Q: Which surface of the target does this 72-residue minibinder cover? The target is serine acetyltransferase from Bacteroidota.

Target sequence: MKMFRKSKEDLIALKTVYNIPFIVAILSNRGWHALFVYRLSHFFWKIKIPIISMILTRIIHVIYAIDIDFKCKIEGGVIIIHGVGLVIGKGVEVKKGTIIYHQVTLGEKGSGVNDGYPQIGNNVILGSGAKLFGDIHIGNNSVVGPNVVLTRSLEDSKLVKFGFSSYEIKDK

Starting binder: SAFLEGMHKLTMHILDKSFGVAREEKDPELRARTIKALEAAKAEAEDVGRRGGSAADYMVVLAMVYSAMMNN

Here is the predicted structure of the unmutated complex.
């Protein structure tokens, strides 16, 4: 239906990338449900009825443990996989073709300080548990690996993955 | 019915808010397109009210408003 263009683009993305039929996604895909409700909540905010936006956002938070701020900007054709534990802050922007796994956080850098929000390019993959903070730009076609904590921008076509880490073992 | 009367009032309220926001658009071409789409939605809502239409008819009107405000 042309009236829900961005939500249809989300369905097309699911069909194209994961071969999920539209009817299956509409009935059962939690990521698509969360995006559809987010887009509805964004609409009510745009027309200055934010109390409805708040209710819709709270419902998805309660039923799916997905926290997408209704003020953020998510283009059509985005895929959320699993979604549980996803946090997308109010100033975030996500462009077409991006895939976001569960347990991802897109937020501002410091507590109590508005230092800006991540801007996610086209066709980005945000691996499960990735944490992106601050006014940073993630270039097109880039991949942020699982559990990576990123506070700097990436150019197009970059891969960031968790490298060798060290830890300290001490007597109690 | 009271439910359909409520849907009509809600739909008209959403239209009024949408018109208010649309009139503030700085781009005159986008403003004109949006207002034209909202006028079509309003005419349909008024027609639904006159003929005693269904909840589904109001849902179509609300989808028209959504499209006008969310699509370029």
């Amino acid at each position: 239906m042309k009236m829900f263009r961005k939500s249809k683009e989300d369905l097309i993305a699911l069909k194209t990338v994961y071969n999920i039929p539209f009817i299956v996604a509409i009935l059962s895909n939690r990521g698509w449900h969360a995006l559809f409700v987010y887009r509805l909540s964004h609409f009510f905010w745009k027309i200055k009825i934010p109390i409805i936006s708040m209710i819709l956002t709270r419902i998805i938070h309660v039923i799916y443990a997905i926290d997408i701020d209704f003020k953020c900007k998510i283009e059509g054709g985005v895929i959320i996989i699993h979604g549980v534990g996803l946090v997308i802050g109010k100033g975030v922007e996500v462009k077409k073709g991006t895939i976001i796994y569960h347990q991802v956080t897109l937020g501002e850098k410091g507590s109590g300080v508005n230092d800006g929000y991540p801007q996610i390019g086209n066709n980005v993959i945000l691996g499960s548990g990735a944490k992106l903070f601050g006014d940073i730009h993630i270039g097109n076609n880039s991949v942020v690996g699982p559990n990576v904590v990123l506070t700097r921008s990436l150019e197009d076509s970059k891969l960031v993955k968790f490298g060798f880490s060290s830890y300290e073992i001490k007597d109690k | 019915s009271a439910f359909l009367e409520g849907m009509h009032k809600l739909t008209m309220h959403i239209l009024d808010k949408s018109f208010g926001v649309a009139r503030e658009e700085k781009d005159p071409e986008l403003r004109a397109r949006t207002i034209k789409a909202l006028e079509a939605a309003k005419a349909e809502a008024e027609d639904v009210g006159r003929r005693g239409g269904s909840a589904a008819d109001y849902m179509v009107v609300l989808a028209m408003v959504y499209s006008a405000m969310m699509n370029n």

A: It covers a largely hydrophobic patch edged with lysines, formed by target residues K2 to F4 and the mostly helical stretch from L40 to I49. The binder's first helix lies against target F44, I47, K48 and I49, while its third helix reaches from M3 and F4 across F43 to K46 and I47. All structures and outcomes here are computed, and none has been measured.

Q: What does V60->M do in the binder's third helix?

A: It ranks higher than the start. Valine makes no consistent contact with the target, whereas methionine rests against target M3. The longer, flexible side chain probably spans a gap that valine cannot. This variant becomes the baseline, the design on which further changes are made and judged.

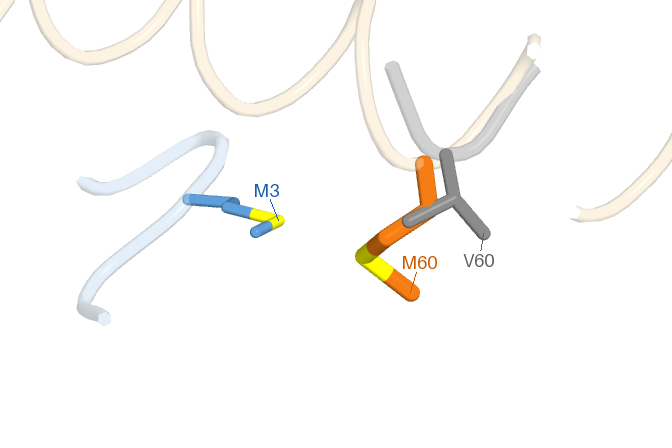
V60->M is shown near target M3, with the old side chain gray, the new one orange and the target residue blue. Only one of the repeated predictions is pictured each time, with dashes for its possible hydrogen bonds; the text follows the consensus of the predictions, so the two can differ.

Q: What about N71->Y, in the loop after that helix?

A: Computed binding goes down sharply. Binder N71 hydrogen-bonds to the backbone of target K2, and with tyrosine there the binder cannot be placed reliably. A bulky ring may fit poorly where a small amide approaches the backbone. N71 stays.

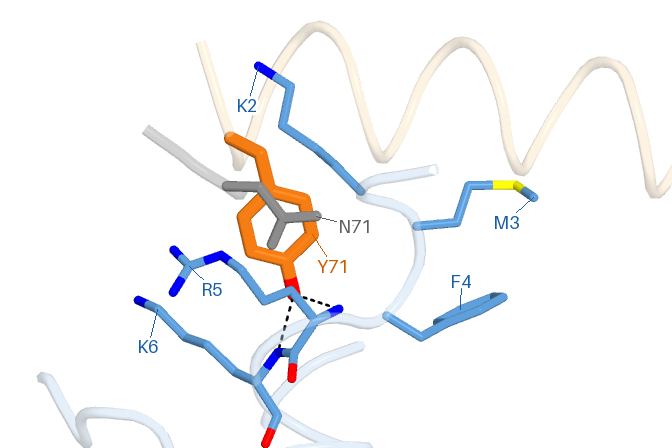
N71->Y is shown with target K2, M3, F4, R5 and K6.

Q: How does I14->Y fare in the first helix?

A: It is predicted to be very harmful. Binder I14 sits against target I47, while the tyrosine variant has no dependable bound arrangement. The likely reading is that this spot lacks room for a large ring with a polar tip, and the change is dropped.

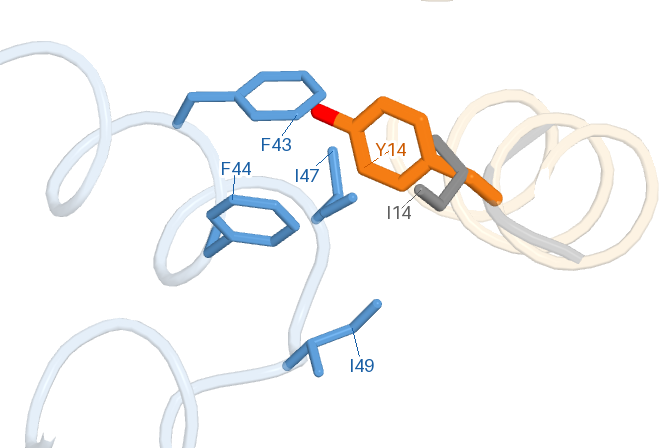
I14->Y is overlaid on the earlier pose, beside target F43, F44, I47 and I49.

Q: And I14->V together with V65->A?

A: That pair ranks far higher. Binder V14 keeps the contact with target I47 and also meets F43. In the third helix, binder V65 had leaned on the same F43, which A65 only grazes. Smaller side chains may let that ring settle between the binder's helices, but neither change can be credited alone. Both enter the baseline.

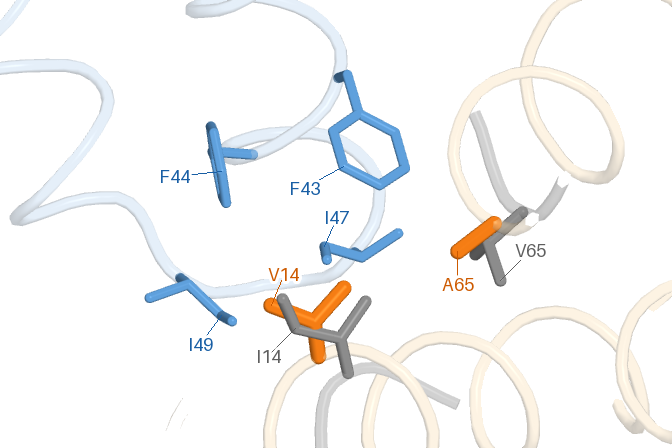
I14->V and V65->A are shown with target F43, F44, I47 and I49.

Q: What happens with M69->R?

A: It is computed to be strongly unfavorable. Binder M69 lies against target F43 and I47, and its backbone hydrogen-bonds to target K46. Arginine leaves the complex uncertain, plausibly because it brings a charge into a greasy site. Methionine is retained.

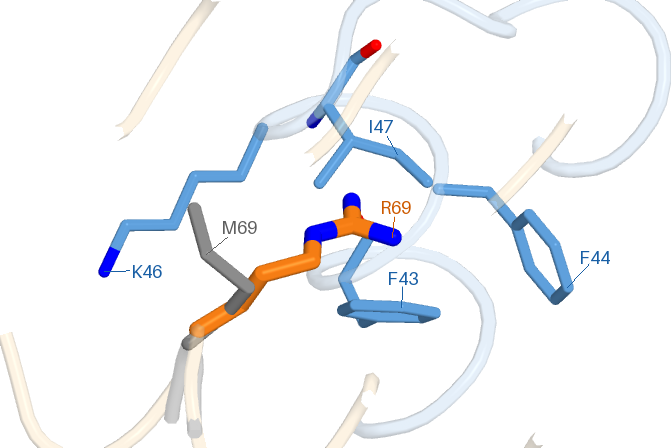
M69->R is overlaid on the earlier pose, beside target F43, F44, K46 and I47.

Q: What does the trial of S18->Y show?

A: The variant ranks far lower and is set aside. Binder S18 only brushes target F43 and I47, and tyrosine yields no trustworthy placement. A light contact need not mean spare room, and the ring may simply be too big for the gap.

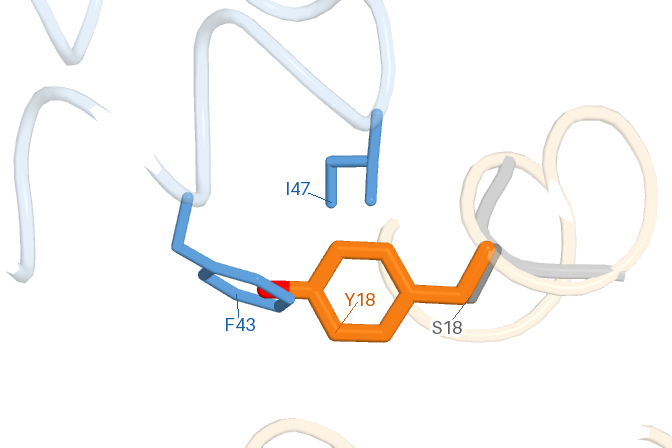
S18->Y is overlaid on the earlier pose, beside target F43 and I47.

Q: How about E24->P with A63->S?

A: Together they are predicted to diminish binding greatly. In the baseline, binder E24 forms a salt bridge with target K48, and binder A63 touches target F4. The variant's position on the target is unresolved. Proline removes the charge and can disrupt a helix, while serine puts a hydroxyl beside a nonpolar ring. Either could be responsible, and neither is kept.

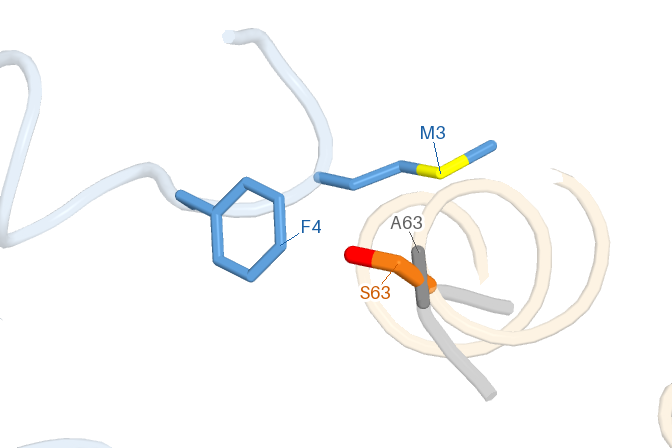
A63->S is overlaid on the earlier pose, beside target M3 and F4.

Q: And V21->S with E24->H?

A: Computed binding falls steeply, so the baseline stands. Binder V21 normally nestles against target I47 and K48, the lysine that binder E24 pairs with. No reliable complex emerges for the variant. Serine offers less hydrophobic surface and histidine lacks the negative charge, so both may loosen the hold on this edge of the patch.

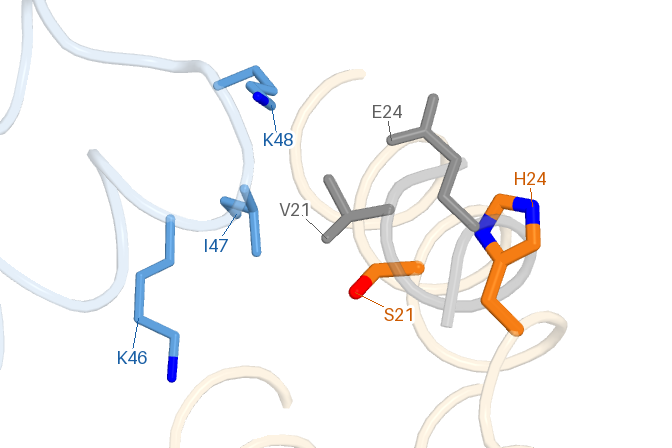
V21->S and E24->H are shown with target K46, I47 and K48.

Q: What comes of E24->Q with A63->I?

A: This pair ranks far below the baseline and is discarded. Neutral Q24 on the binder loses the salt bridge to target K48 and finds no lasting replacement. Binder I63 touches target M3 as well as F4, but its bulk could be a liability. The trial cannot separate lost charge from added size.

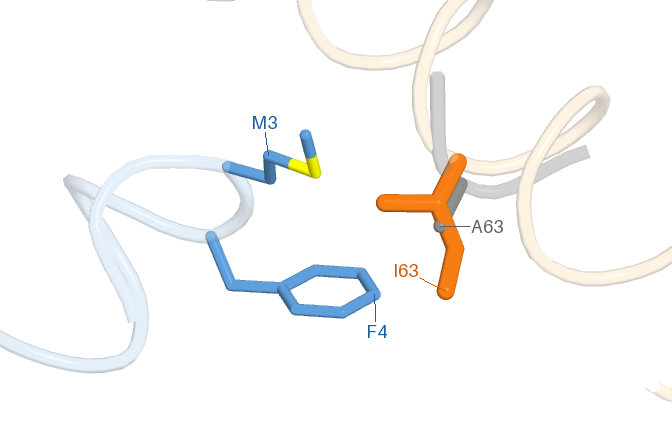
A63->I is shown with target M3 and F4.

Q: What about L10->I, earlier in the first helix?

A: It ranks lower, and leucine stays. Neither side chain is in regular contact with the target, so the contacts do not explain the result.

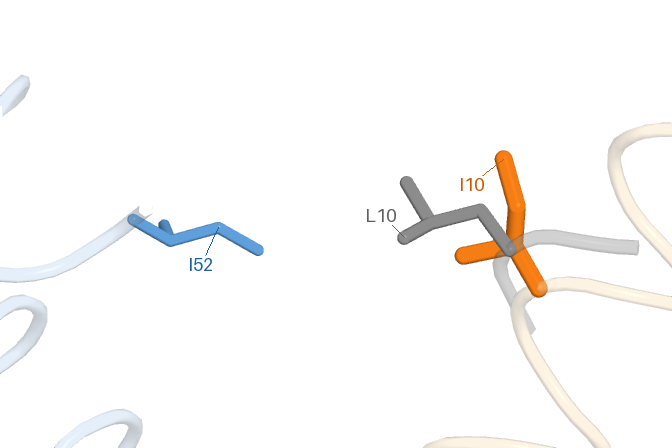
L10->I is shown with target I52.

Q: How does A63->L do by itself?

A: It is computed to be highly unfavorable. Binder A63 contacts target F4, and leucine reaches both M3 and F4, as isoleucine did. Touching more of the target does not ensure a better fit. Alanine probably lets the helix sit close where a larger residue props it away, and it remains in the baseline.

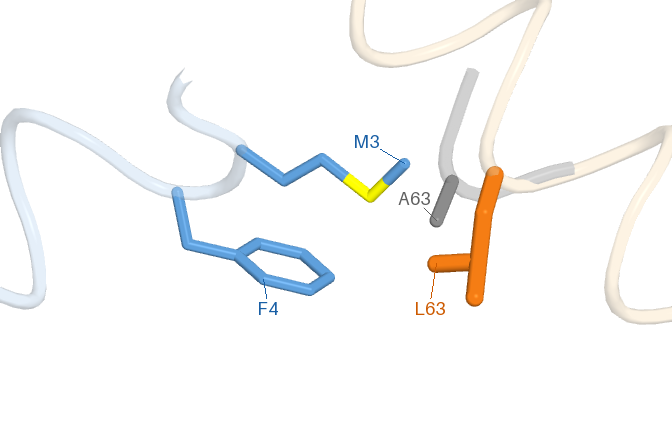
A63->L is shown with target M3 and F4.

Q: And S67->Q, one helical turn along?

A: It is predicted to diminish binding substantially and is not adopted. Both serine and glutamine lie against target M3, and binder M70 even gains a contact with target K46. These contacts leave the drop unexplained, although the longer polar side chain may be awkward beside the target's methionine.

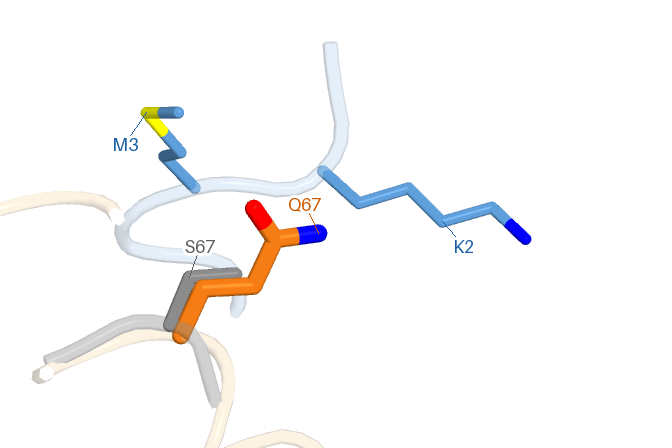
S67->Q is shown with target K2 and M3.

Q: What is the effect of Y66->Q with M69->F?

A: The combination is predicted to be severely harmful. Binder Y66 spans target F4, L40 and F43, linking the two segments of the patch, while binder M69 covers F43 and I47. With both replaced, the predicted docking is unreliable. Glutamine lacks the broad aromatic face, and rigid phenylalanine may not mold to the site as methionine does. Their separate effects are unknown, and both original residues stay.

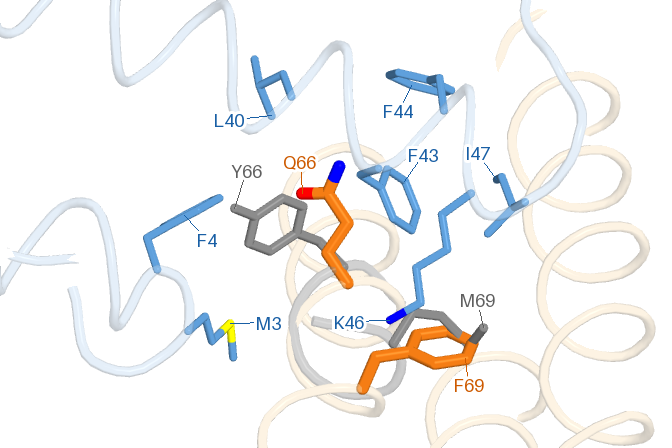
Y66->Q and M69->F are overlaid on the earlier pose, with target residues including F4, L40, F43 and I47.

Q: What does L10->F do?

A: It is predicted to boost binding. Where leucine had no stable partner, binder F10 meets target F44 and I52. The ring presumably reaches hydrophobic surface that neither leucine nor isoleucine can. Elsewhere, binder M64 gains contact with target M3, and binder N71 loses its hydrogen bond to the backbone of target K2. F10 joins the baseline.

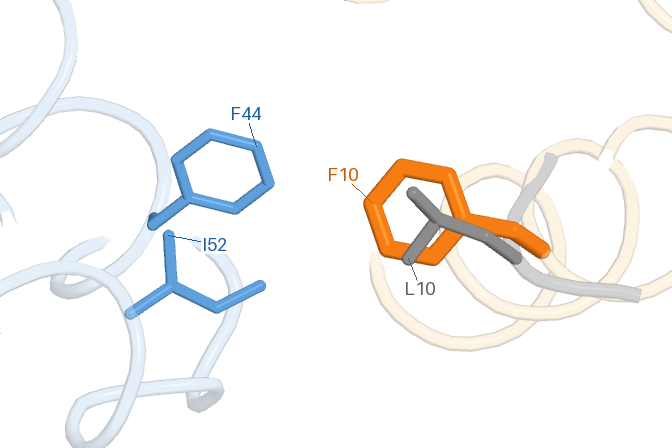
L10->F is shown with target F44 and I52.

Q: How does S18->A compare?

A: It is predicted to be harmless, ranking about level with the baseline, which keeps serine. Binder S18 skims target F43 and I47, and alanine skims only I47. Taken with the tyrosine trial, this suggests that small size matters more here than the hydroxyl.

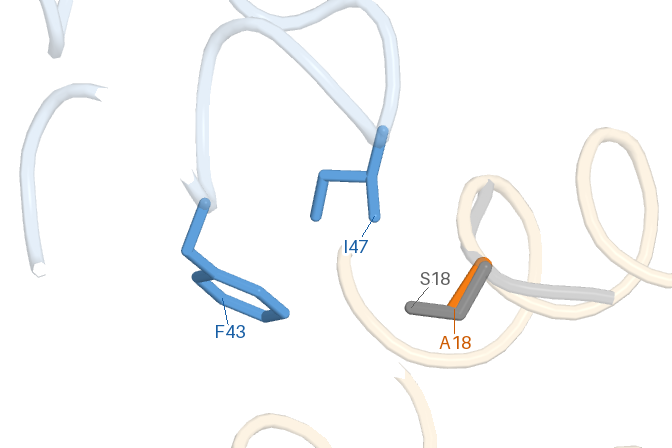
S18->A is shown with target F43 and I47.

Q: And K17->M with M64->I?

A: Computed binding goes down, and the pair is not carried forward. Binder M17 still lies along target I47, K48 and I49, but cannot make lysine's hydrogen bond to the K48 backbone. Binder I64 hardly reaches target M3, which M64 contacted. The salt bridge from binder E24 to target K48 also disappears, while binder N71 regains its bond to the target K2 backbone. The cost could come from lost polar contacts, looser packing or both.

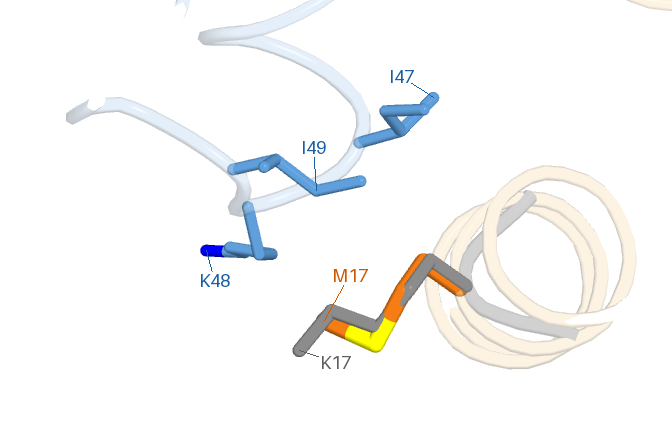
K17->M is shown with target I47, K48 and I49.

Q: Which design ranks highest overall?

A: The one carrying L10->F, I14->V, V60->M and V65->A. It ranks far above the start, and its interface is predicted with confidence.

Its sequence is: SAFLEGMHKFTMHVLDKSFGVAREEKDPELRARTIKALEAAKAEAEDVGRRGGSAADYMMVLAMAYSAMMNN

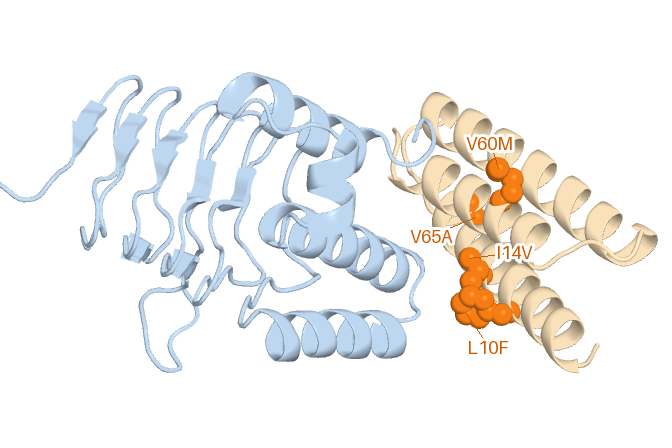
The whole final complex is shown with the target pale blue, the binder pale orange and the side chains that differ from the start as orange spheres.

Q: So what does this target want from a binder?

A: The predictions favor hydrophobic side chains sized to each part of the patch. Binder Y66 and M69 cover the center around target F43. Reach appears useful at the margins, with an aromatic ring at binder position 10 for target F44 and I52, and methionine at 60 for target M3. Compact residues are favored elsewhere on the binder: V14 and A65 as a pair, serine or alanine at 18, alanine at 63 and serine at 67.

Around target K48, the predictions favor keeping binder K17 for its hydrogen bond, V21 for its nonpolar contact and E24 for its salt bridge, though these are only varied in paired changes. They disfavor tyrosine at binder positions 14, 18 and 71, isoleucine at 10, extra bulk at 63 or 67, and arginine at 69.